User: The target is a GNAT family N-acetyltransferase. Where does this minibinder sit on it?

Target: MIEFRKLTIKDKIVFEEYMREWSDLEEIIPTATNYKRYSSFEDMIEIFEMRESGQEWVKNTTFFYFIDGVIIGAANIRHTLTKDLLNTGGHIGYGVGRSYRGQGYATKILQKSLAFARSIGIEKALITCDEDNIASSRVIIKNGGLEDKPYYQSNGVKSRRFWIDI

Starting binder: MTTEEARAELRRTYQEKGPNAFLQLQFKLIKEFADDPEALQSFRDLFEELGAEKFLMGHGVHE

Predicted structure:
């Protein structure tokens, strides 16, 4: 059974298993799903709700992609863009657990995320990726991404920026 | 505590402690000041001033 939904308090074990898909050497994406940012699972659930209501930053919603009760990946959808999001973060950040990469799940997660973004009134979704992330750029383009000017961070890192009409 | 004391603690935490401590403090203050929209807006303004959204931003994909 495929689900694209928010976490509930009952999802602690499966979320902890999902955290093991990410090595200590890689950045957990989306960053909102990094368990180390929270004092407890219960606090994390409450913080996700606070974020959706815009009490910390722009309104943003965090979803997890489940297959048969197992978390495959996640997405964070920012409802509006700040200057920094326009440059490097975009509307949608998403990631797939290491064991599940290269199997088309990123495409599925992006499609679900775009459907949510449309439902909250976003007409053009911005998605970005680092220039060396060829697989991500292919997923974005496959979903209708049209490339815009890149953004160059002060350290020289180039972010490719794509708009998807939804 | 006052809004100004809360802002000072947020700034100090940003400067001296890690992103985990900062985000946890902000959550605590949002709950404490839930009935004070001006304080909450002041905390969001500080969040933007500090560039703290970098603690929440992620982009790209692991295919």
């Amino acid at each position: 059974m495929i689900e694209f939904r928010k976490l509930t308090i009952k999802d602690k074990i499966v979320f902890e298993e999902y955290m093991r898909e990410w090595s200590d050497l890689e950045e957990i994406i989306p960053t909102a799903t990094n368990y180390k940012r929270y004092s407890s699972f219960e606090d994390m659930i409450e913080i996700f709700e606070m974020r959706e209501s815009g009490q910390e930053w722009v309104k943003n919603t965090t979803f997890f992609y489940f297959i048969d009760g197992v978390i495959i990946g996640a997405a964070n959808i920012r409802h509006t863009l700040t200057k920094d999001l326009l440059n490097t973060g975009g509307h949608i950040g998403y990631g797939v657990g290491r064991s599940y990469r290269g199997q088309g799940y990123a495409t599925k997660i992006l499609q679900k995320s775009l459907a949510f973004a449309r439902s909250i009134g976003i007409e053009k979704a911005l998605i970005t990726c680092d220039e060396d992330n060829i697989a991500s750029s292919r997923v974005i383009i496959k979903n209708g991404g049209l490339e815009d000017k890149p953004y160059y961070q002060s350290n020289g890192v180039k972010s490719r920026r794509f708009w998807i009409d939804i | 505590m006052t809004t100004e004391e809360a802002r000072a603690e947020l700034r100090r935490t940003y400067q001296e402690k890690g992103p985990n401590a900062f985000l946890q403090l902000q959550f605590k203050l949002i709950k404490e000041f839930a009935d004070d929209p001006e304080a909450l807006q002041s905390f969001r303004d500080l969040f933007e001033e500090l560039g703290a959204e970098k603690f929440l931003m992620g982009h790209g994909v692991h295919e």

Advisor: The binder's helices lie against target R37, M50, E56 and W57, while its tail runs past target R78, Y94 and S136. These structures and all effects on binding are computed, so treat them as plausible estimates rather than measurements. Each variant is compared with the reference, the best design so far.

User: Is predicted binding worse or better with G58->A?

Advisor: Far worse. Binder G58 begins the tail, with a backbone hydrogen bond to target R78. With alanine, the binder cannot be placed reliably, perhaps because this turn favors glycine's flexibility.

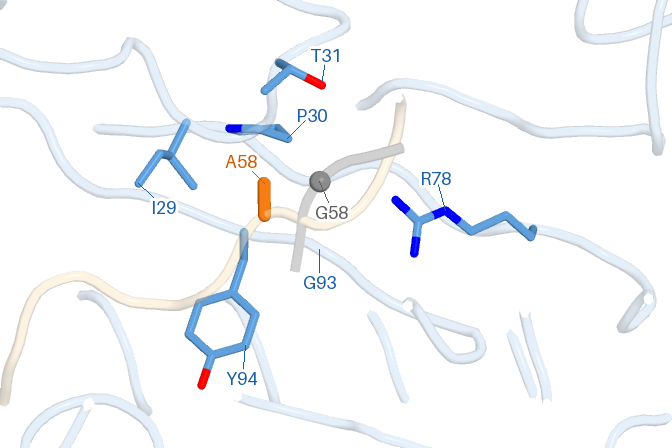
G58->A near target T31 and R78, with the old side chain gray, the new one orange and target residues blue. These views use one predicted model apiece and draw its polar contacts as dashes; only those that persist from model to model count as bonds in the text.

User: Quick check on E53->Q with M57->Q: predicted gain, loss, or wash?

Advisor: A large loss. In the binder's fourth helix, E53 hydrogen-bonds to target W57 and T82, and M57 rests against target W57, D84, L85 and T88. The double glutamine variant finds no dependable pose, and neither replacement can be blamed alone.

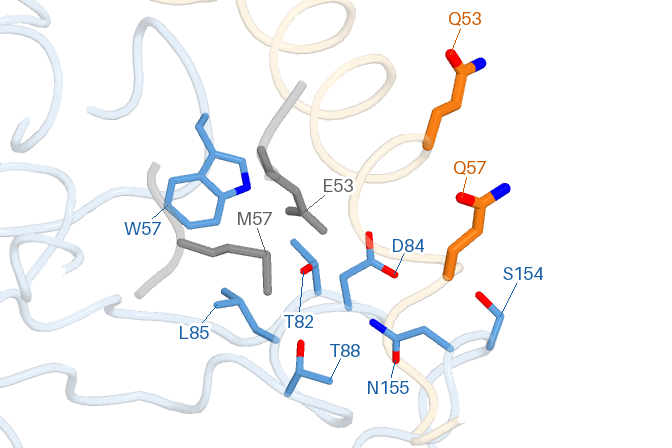
E53->Q and M57->Q, laid onto the reference pose, near target W57, T82 and L85.

User: True or false: E53->D would be expected to outperform the reference.

Advisor: False, it is expected to underperform. Aspartate still touches target W57 and stays near the like-charged D84, but loses the hydrogen bonds to target W57 and T82. Being one carbon shorter, it probably cannot reach them.

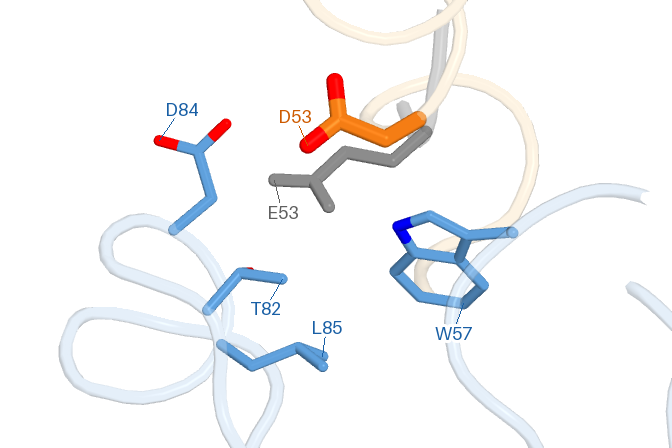
E53->D near target W57, T82 and D84.

User: Is modelled binding worse or better with H59->L and G60->W?

Advisor: Far worse. In the binder's tail, H59 hydrogen-bonds to target D130, and G60 pairs backbones with target T128. No trustworthy pose emerges afterwards. Losing a polar partner or crowding the tail could each be responsible.

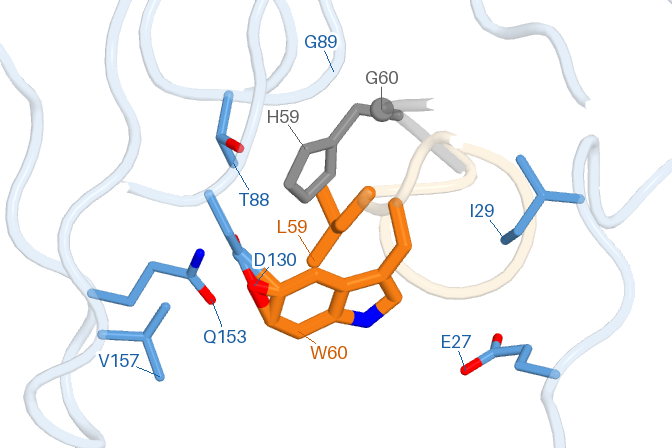
H59->L and G60->W near target E27, T88 and D130.

User: F55->A with M57->F: predicted gain, loss, or wash?

Advisor: A loss. Binder F55, in the fourth helix, only grazes target T31 and R37, and alanine there makes a backbone hydrogen bond to R37. Binder F57 keeps target W57 but trades D84, L85 and T88 for T31, A32 and R51. Binder L56 also leaves target E56 and W57, suggesting that the helix sits less well.

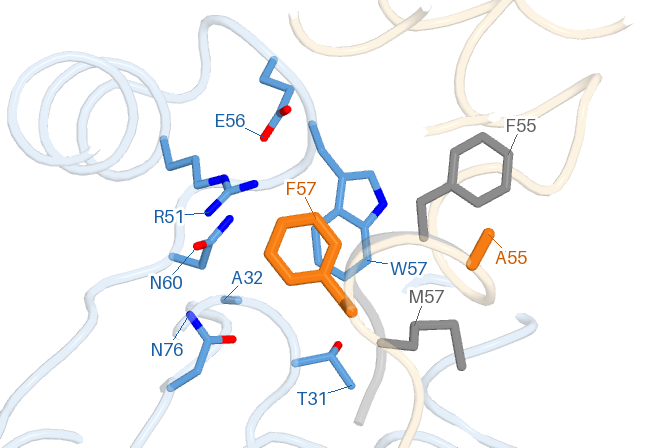
F55->A and M57->F near target T31, R51 and W57.

User: True or false: G58->S with H59->F is predicted to beat the reference.

Advisor: False, it is predicted to bind worse. Serine retains a hydrogen bond to target R78 and touches I29 and P30. Phenylalanine meets target T88 but gives up histidine's contacts with G89, T128, C129 and D130. Its ring cannot supply the D130 hydrogen bond, though the serine may also contribute to the loss.

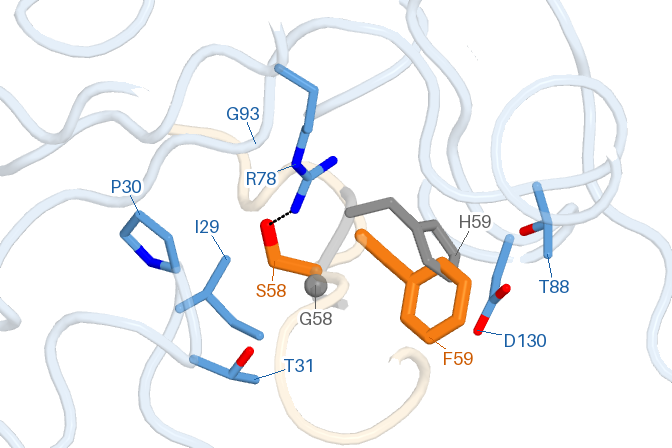
G58->S and H59->F near target R78, T88 and D130.

User: Is computed binding worse or better with L56->I and V61->A?

Advisor: Worse. In the fourth helix, isoleucine keeps leucine's contact with target W57 but loses E56. In the tail, alanine keeps target Y94 and both backbone hydrogen bonds, yet no longer packs against target S136. Thinner packing at either position could explain it.

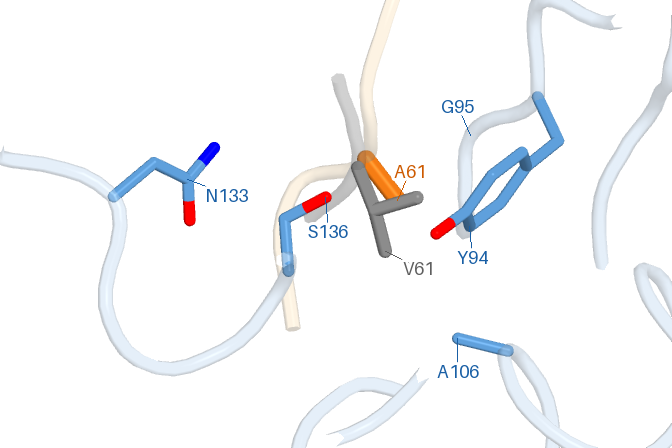
V61->A near target Y94, N133 and S136.

User: Quick check on R44->K: expected gain, loss, or wash?

Advisor: A gain, and this variant becomes the reference. Arginine in the third helix lies against target Q55 and E56. Lysine instead hydrogen-bonds to the backbone of target G54 and leans on W57. The slimmer side chain seems to fit better, even though the tail loses contacts with target G89 and G102.

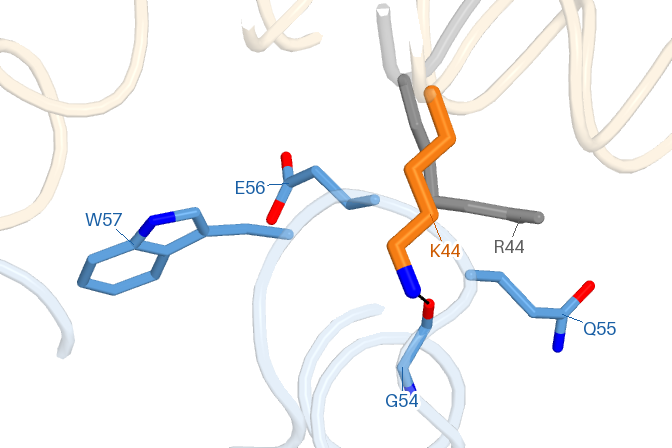
R44->K near target G54, Q55, E56 and W57.

User: True or false: L23->Y with G60->F would be expected to outperform this reference.

Advisor: False, it is expected to fall far behind. Position 23, in the binder's second helix, hardly reaches the target either way. Binder G60 has only glancing contacts in this reference, whereas phenylalanine presses against target Y94, S136 and I140. However, the binder's helices lose contacts with target K36, E56 and T88, so accommodating the rings may disturb the wider fit.

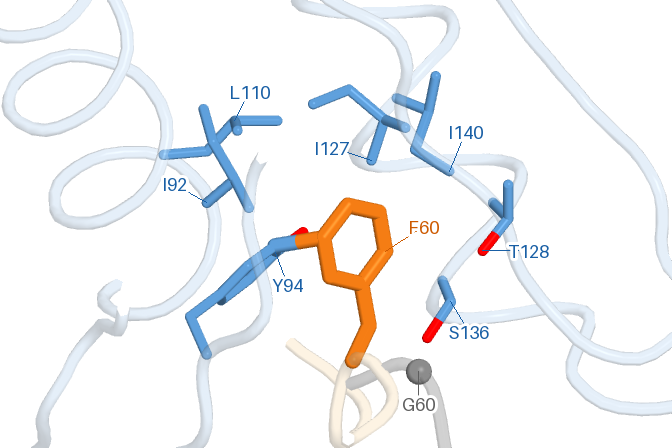
G60->F near target Y94, S136 and I140, with the old binder laid onto the new pose.

User: Is predicted binding worse or better with M57->E?

Advisor: Far worse. Methionine nestles among target W57, D84, L85 and T88, and glutamate leaves the binder without a convincing pose. A negative charge probably suits neither the greasy parts of this patch nor the acidic D84.

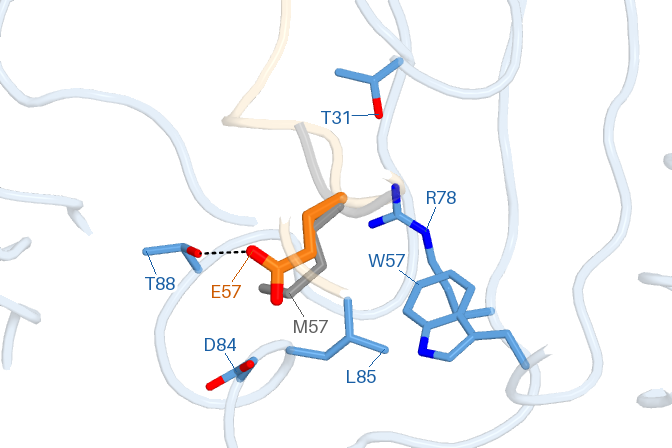
M57->E near target W57, D84, L85 and T88.

User: F27->W with F47->V: modelled gain, loss, or wash?

Advisor: A gain, and both join K44 in the reference. Binder F27, in the second helix, contacts target E46, I47 and M50. Tryptophan covers target Y38, I47 and E56 and hydrogen-bonds to E56, which its ring NH makes possible. In the third helix, valine keeps target W57 but releases E56. The smaller residue may make room for the larger, but their effects are not separated.

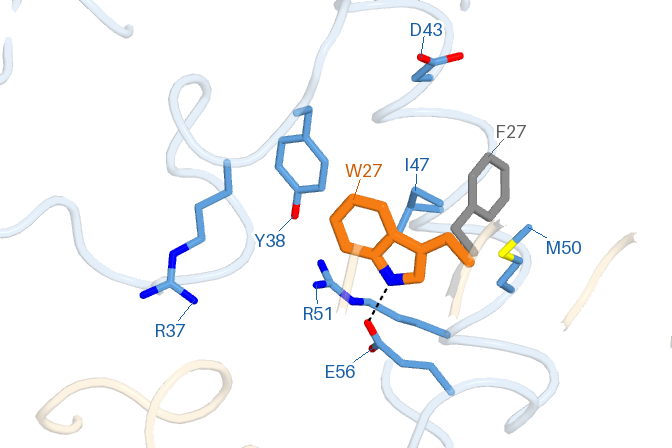
F27->W near target Y38, I47, M50 and E56.

User: True or false: F55->Y is predicted to bind better than the reference.

Advisor: False, the two are predicted to roughly tie, so the reference stays. Both residues hydrogen-bond to target R37 through their backbone, which needs no added hydroxyl.

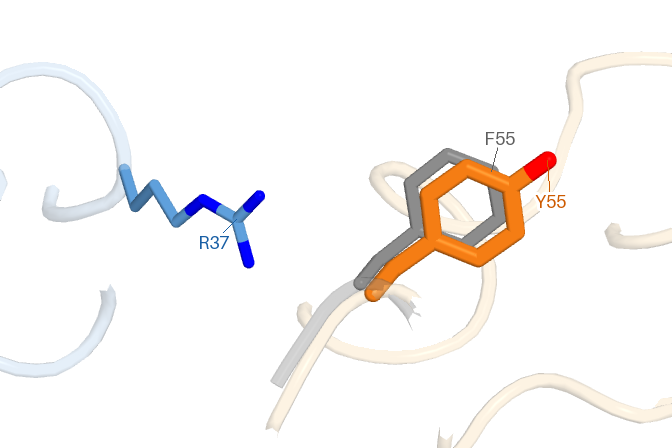
F55->Y beside target R37.

User: Is computed binding worse or better with V61->R?

Advisor: Neither; it is about unchanged, and the replacement is not kept. Arginine retains valine's contacts with target Y94 and N133, swaps C129 for S136, and adds hydrogen bonds to the target backbone at I92 and T128. Losses elsewhere may offset these, including the backbone bond from binder H62 to target Y94.

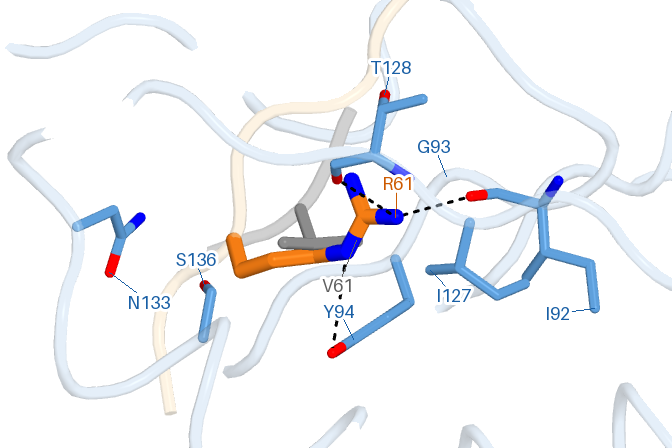
V61->R near target I92, Y94 and T128.

User: F55->Y and V61->R together: expected gain, loss, or wash?

Advisor: A wash, leaving the reference as it is. Tyrosine keeps the bond to target R37, and arginine again reaches target I92 and T128. Binder Q24 gains a hydrogen bond to target R37, while binder K54 loses its salt bridge with target D84. The exchanges appear to cancel.

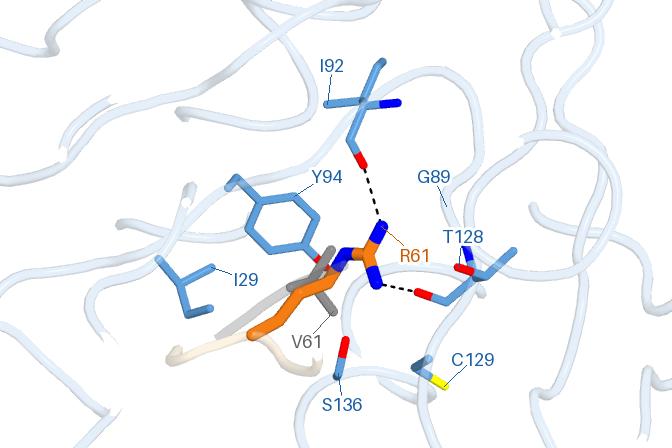
V61->R near target I92, Y94, T128 and C129.

User: True or false: W27->N with E53->N would be expected to beat the reference.

Advisor: False, it is expected to do far worse. Binder N27 keeps target I47 and bonds to the backbone of R37, but loses tryptophan's hold on Y38 and E56. Binder N53 keeps only target W57, losing T82 and D84. Both side chains are probably too short, and removing the charge near D84 does not rescue the pair.

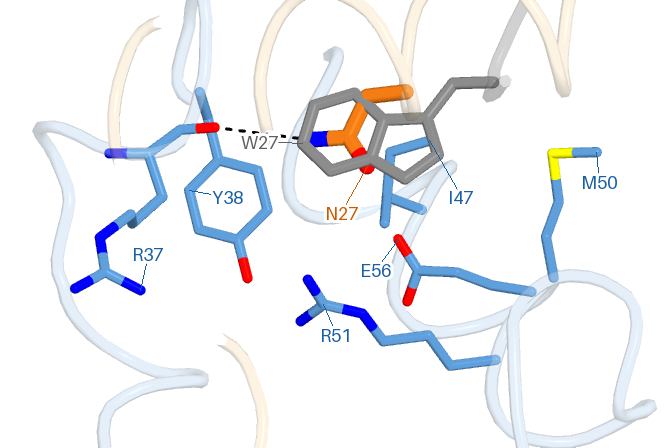
W27->N near target R37, Y38, I47 and E56.

User: Is predicted binding worse or better with N20->S and F55->Y?

Advisor: Better, and both enter the reference. Binder N20, in the second helix, merely brushes target R37, and serine has no lasting contact. Tyrosine keeps its backbone bond to R37 and now packs against it too. Since F55->Y alone ties, the serine or the combination seems to matter, though the contacts do not show how serine helps.

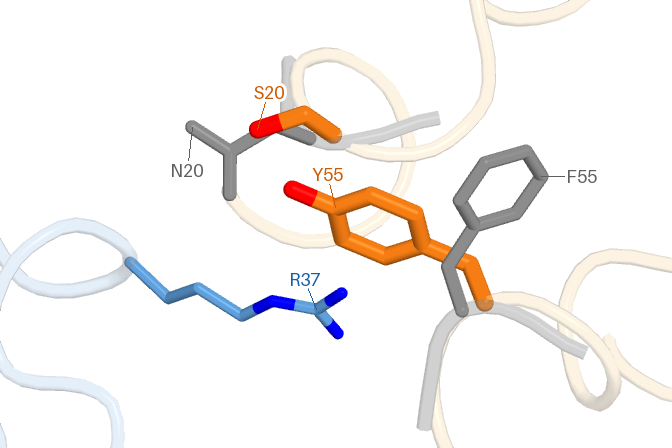
N20->S and F55->Y near target R37.

User: Quick check on L23->N with V61->L: computed gain, loss, or wash?

Advisor: A large loss. Binder position 23 remains marginal, while L61 keeps valine's contacts and adds packing against target C129 and S136. Elsewhere, binder Q26, W27 and V47 lose packing against target E56, M50 and W57 respectively. That loosening may be the cost, but it cannot be assigned to either replacement.

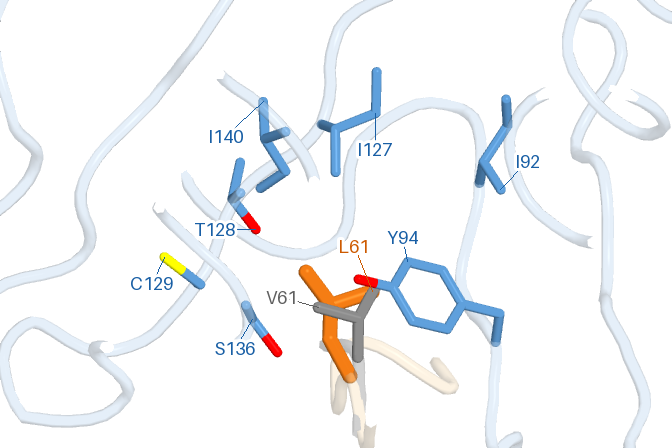
V61->L near target Y94, C129 and S136.

User: True or false: I30->Y with E63->M is predicted to outperform the reference.

Advisor: False, it is predicted to bind far worse. In the second helix, tyrosine keeps target M50 and Q55 and hydrogen-bonds to Q55, but loses E56. At the tail's tip, methionine adds target Y94 and S136 to glutamate's packing partners. Meanwhile, binder Q26 and W27 both lose hydrogen bonds to target E56, and W27 leaves target Y38, which probably outweighs the additions.

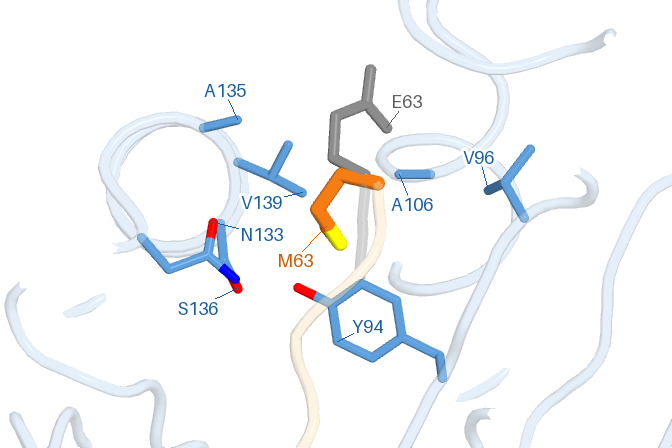
E63->M near target Y94, A106, A135 and V139.

User: Which design comes out best overall?

Advisor: The one carrying N20->S, F27->W, R44->K, F47->V and F55->Y. It is predicted to bind far better than the start, and its interface is modelled with confidence.

Its sequence: MTTEEARAELRRTYQEKGPSAFLQLQWKLIKEFADDPEALQSFKDLVEELGAEKYLMGHGVHE

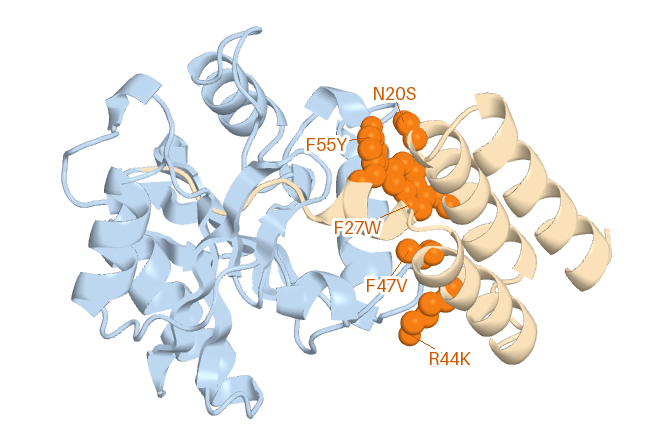
The whole final complex, with the target pale blue, the binder pale orange and side chains that differ from the start as orange spheres.

User: What does this target want from a binder?

Advisor: The predictions favor a close helical fit around target E56 and W57. At binder position 27, they favor a large aromatic that can donate a hydrogen bond, as tryptophan does when paired with a compact valine at 47. Lysine suits 44, glutamate at 53 has the reach for target W57 and T82, and flexible, uncharged methionine suits 57. Binder Q26, I30 and L56 complete this patch, while S20 and Y55 help as a pair.

The tail binds largely through backbone hydrogen bonds, and the best design keeps G58, H59 and G60, with valine at 61, where arginine is also tolerated. The predictions argue against shortening 53, putting an acid at 57 or enlarging 58. Bulk at 60 and greasy residues at 59 also fare badly, though only paired variants show this. Above all, they disfavor extra tail contacts that come with a looser fit of the helices.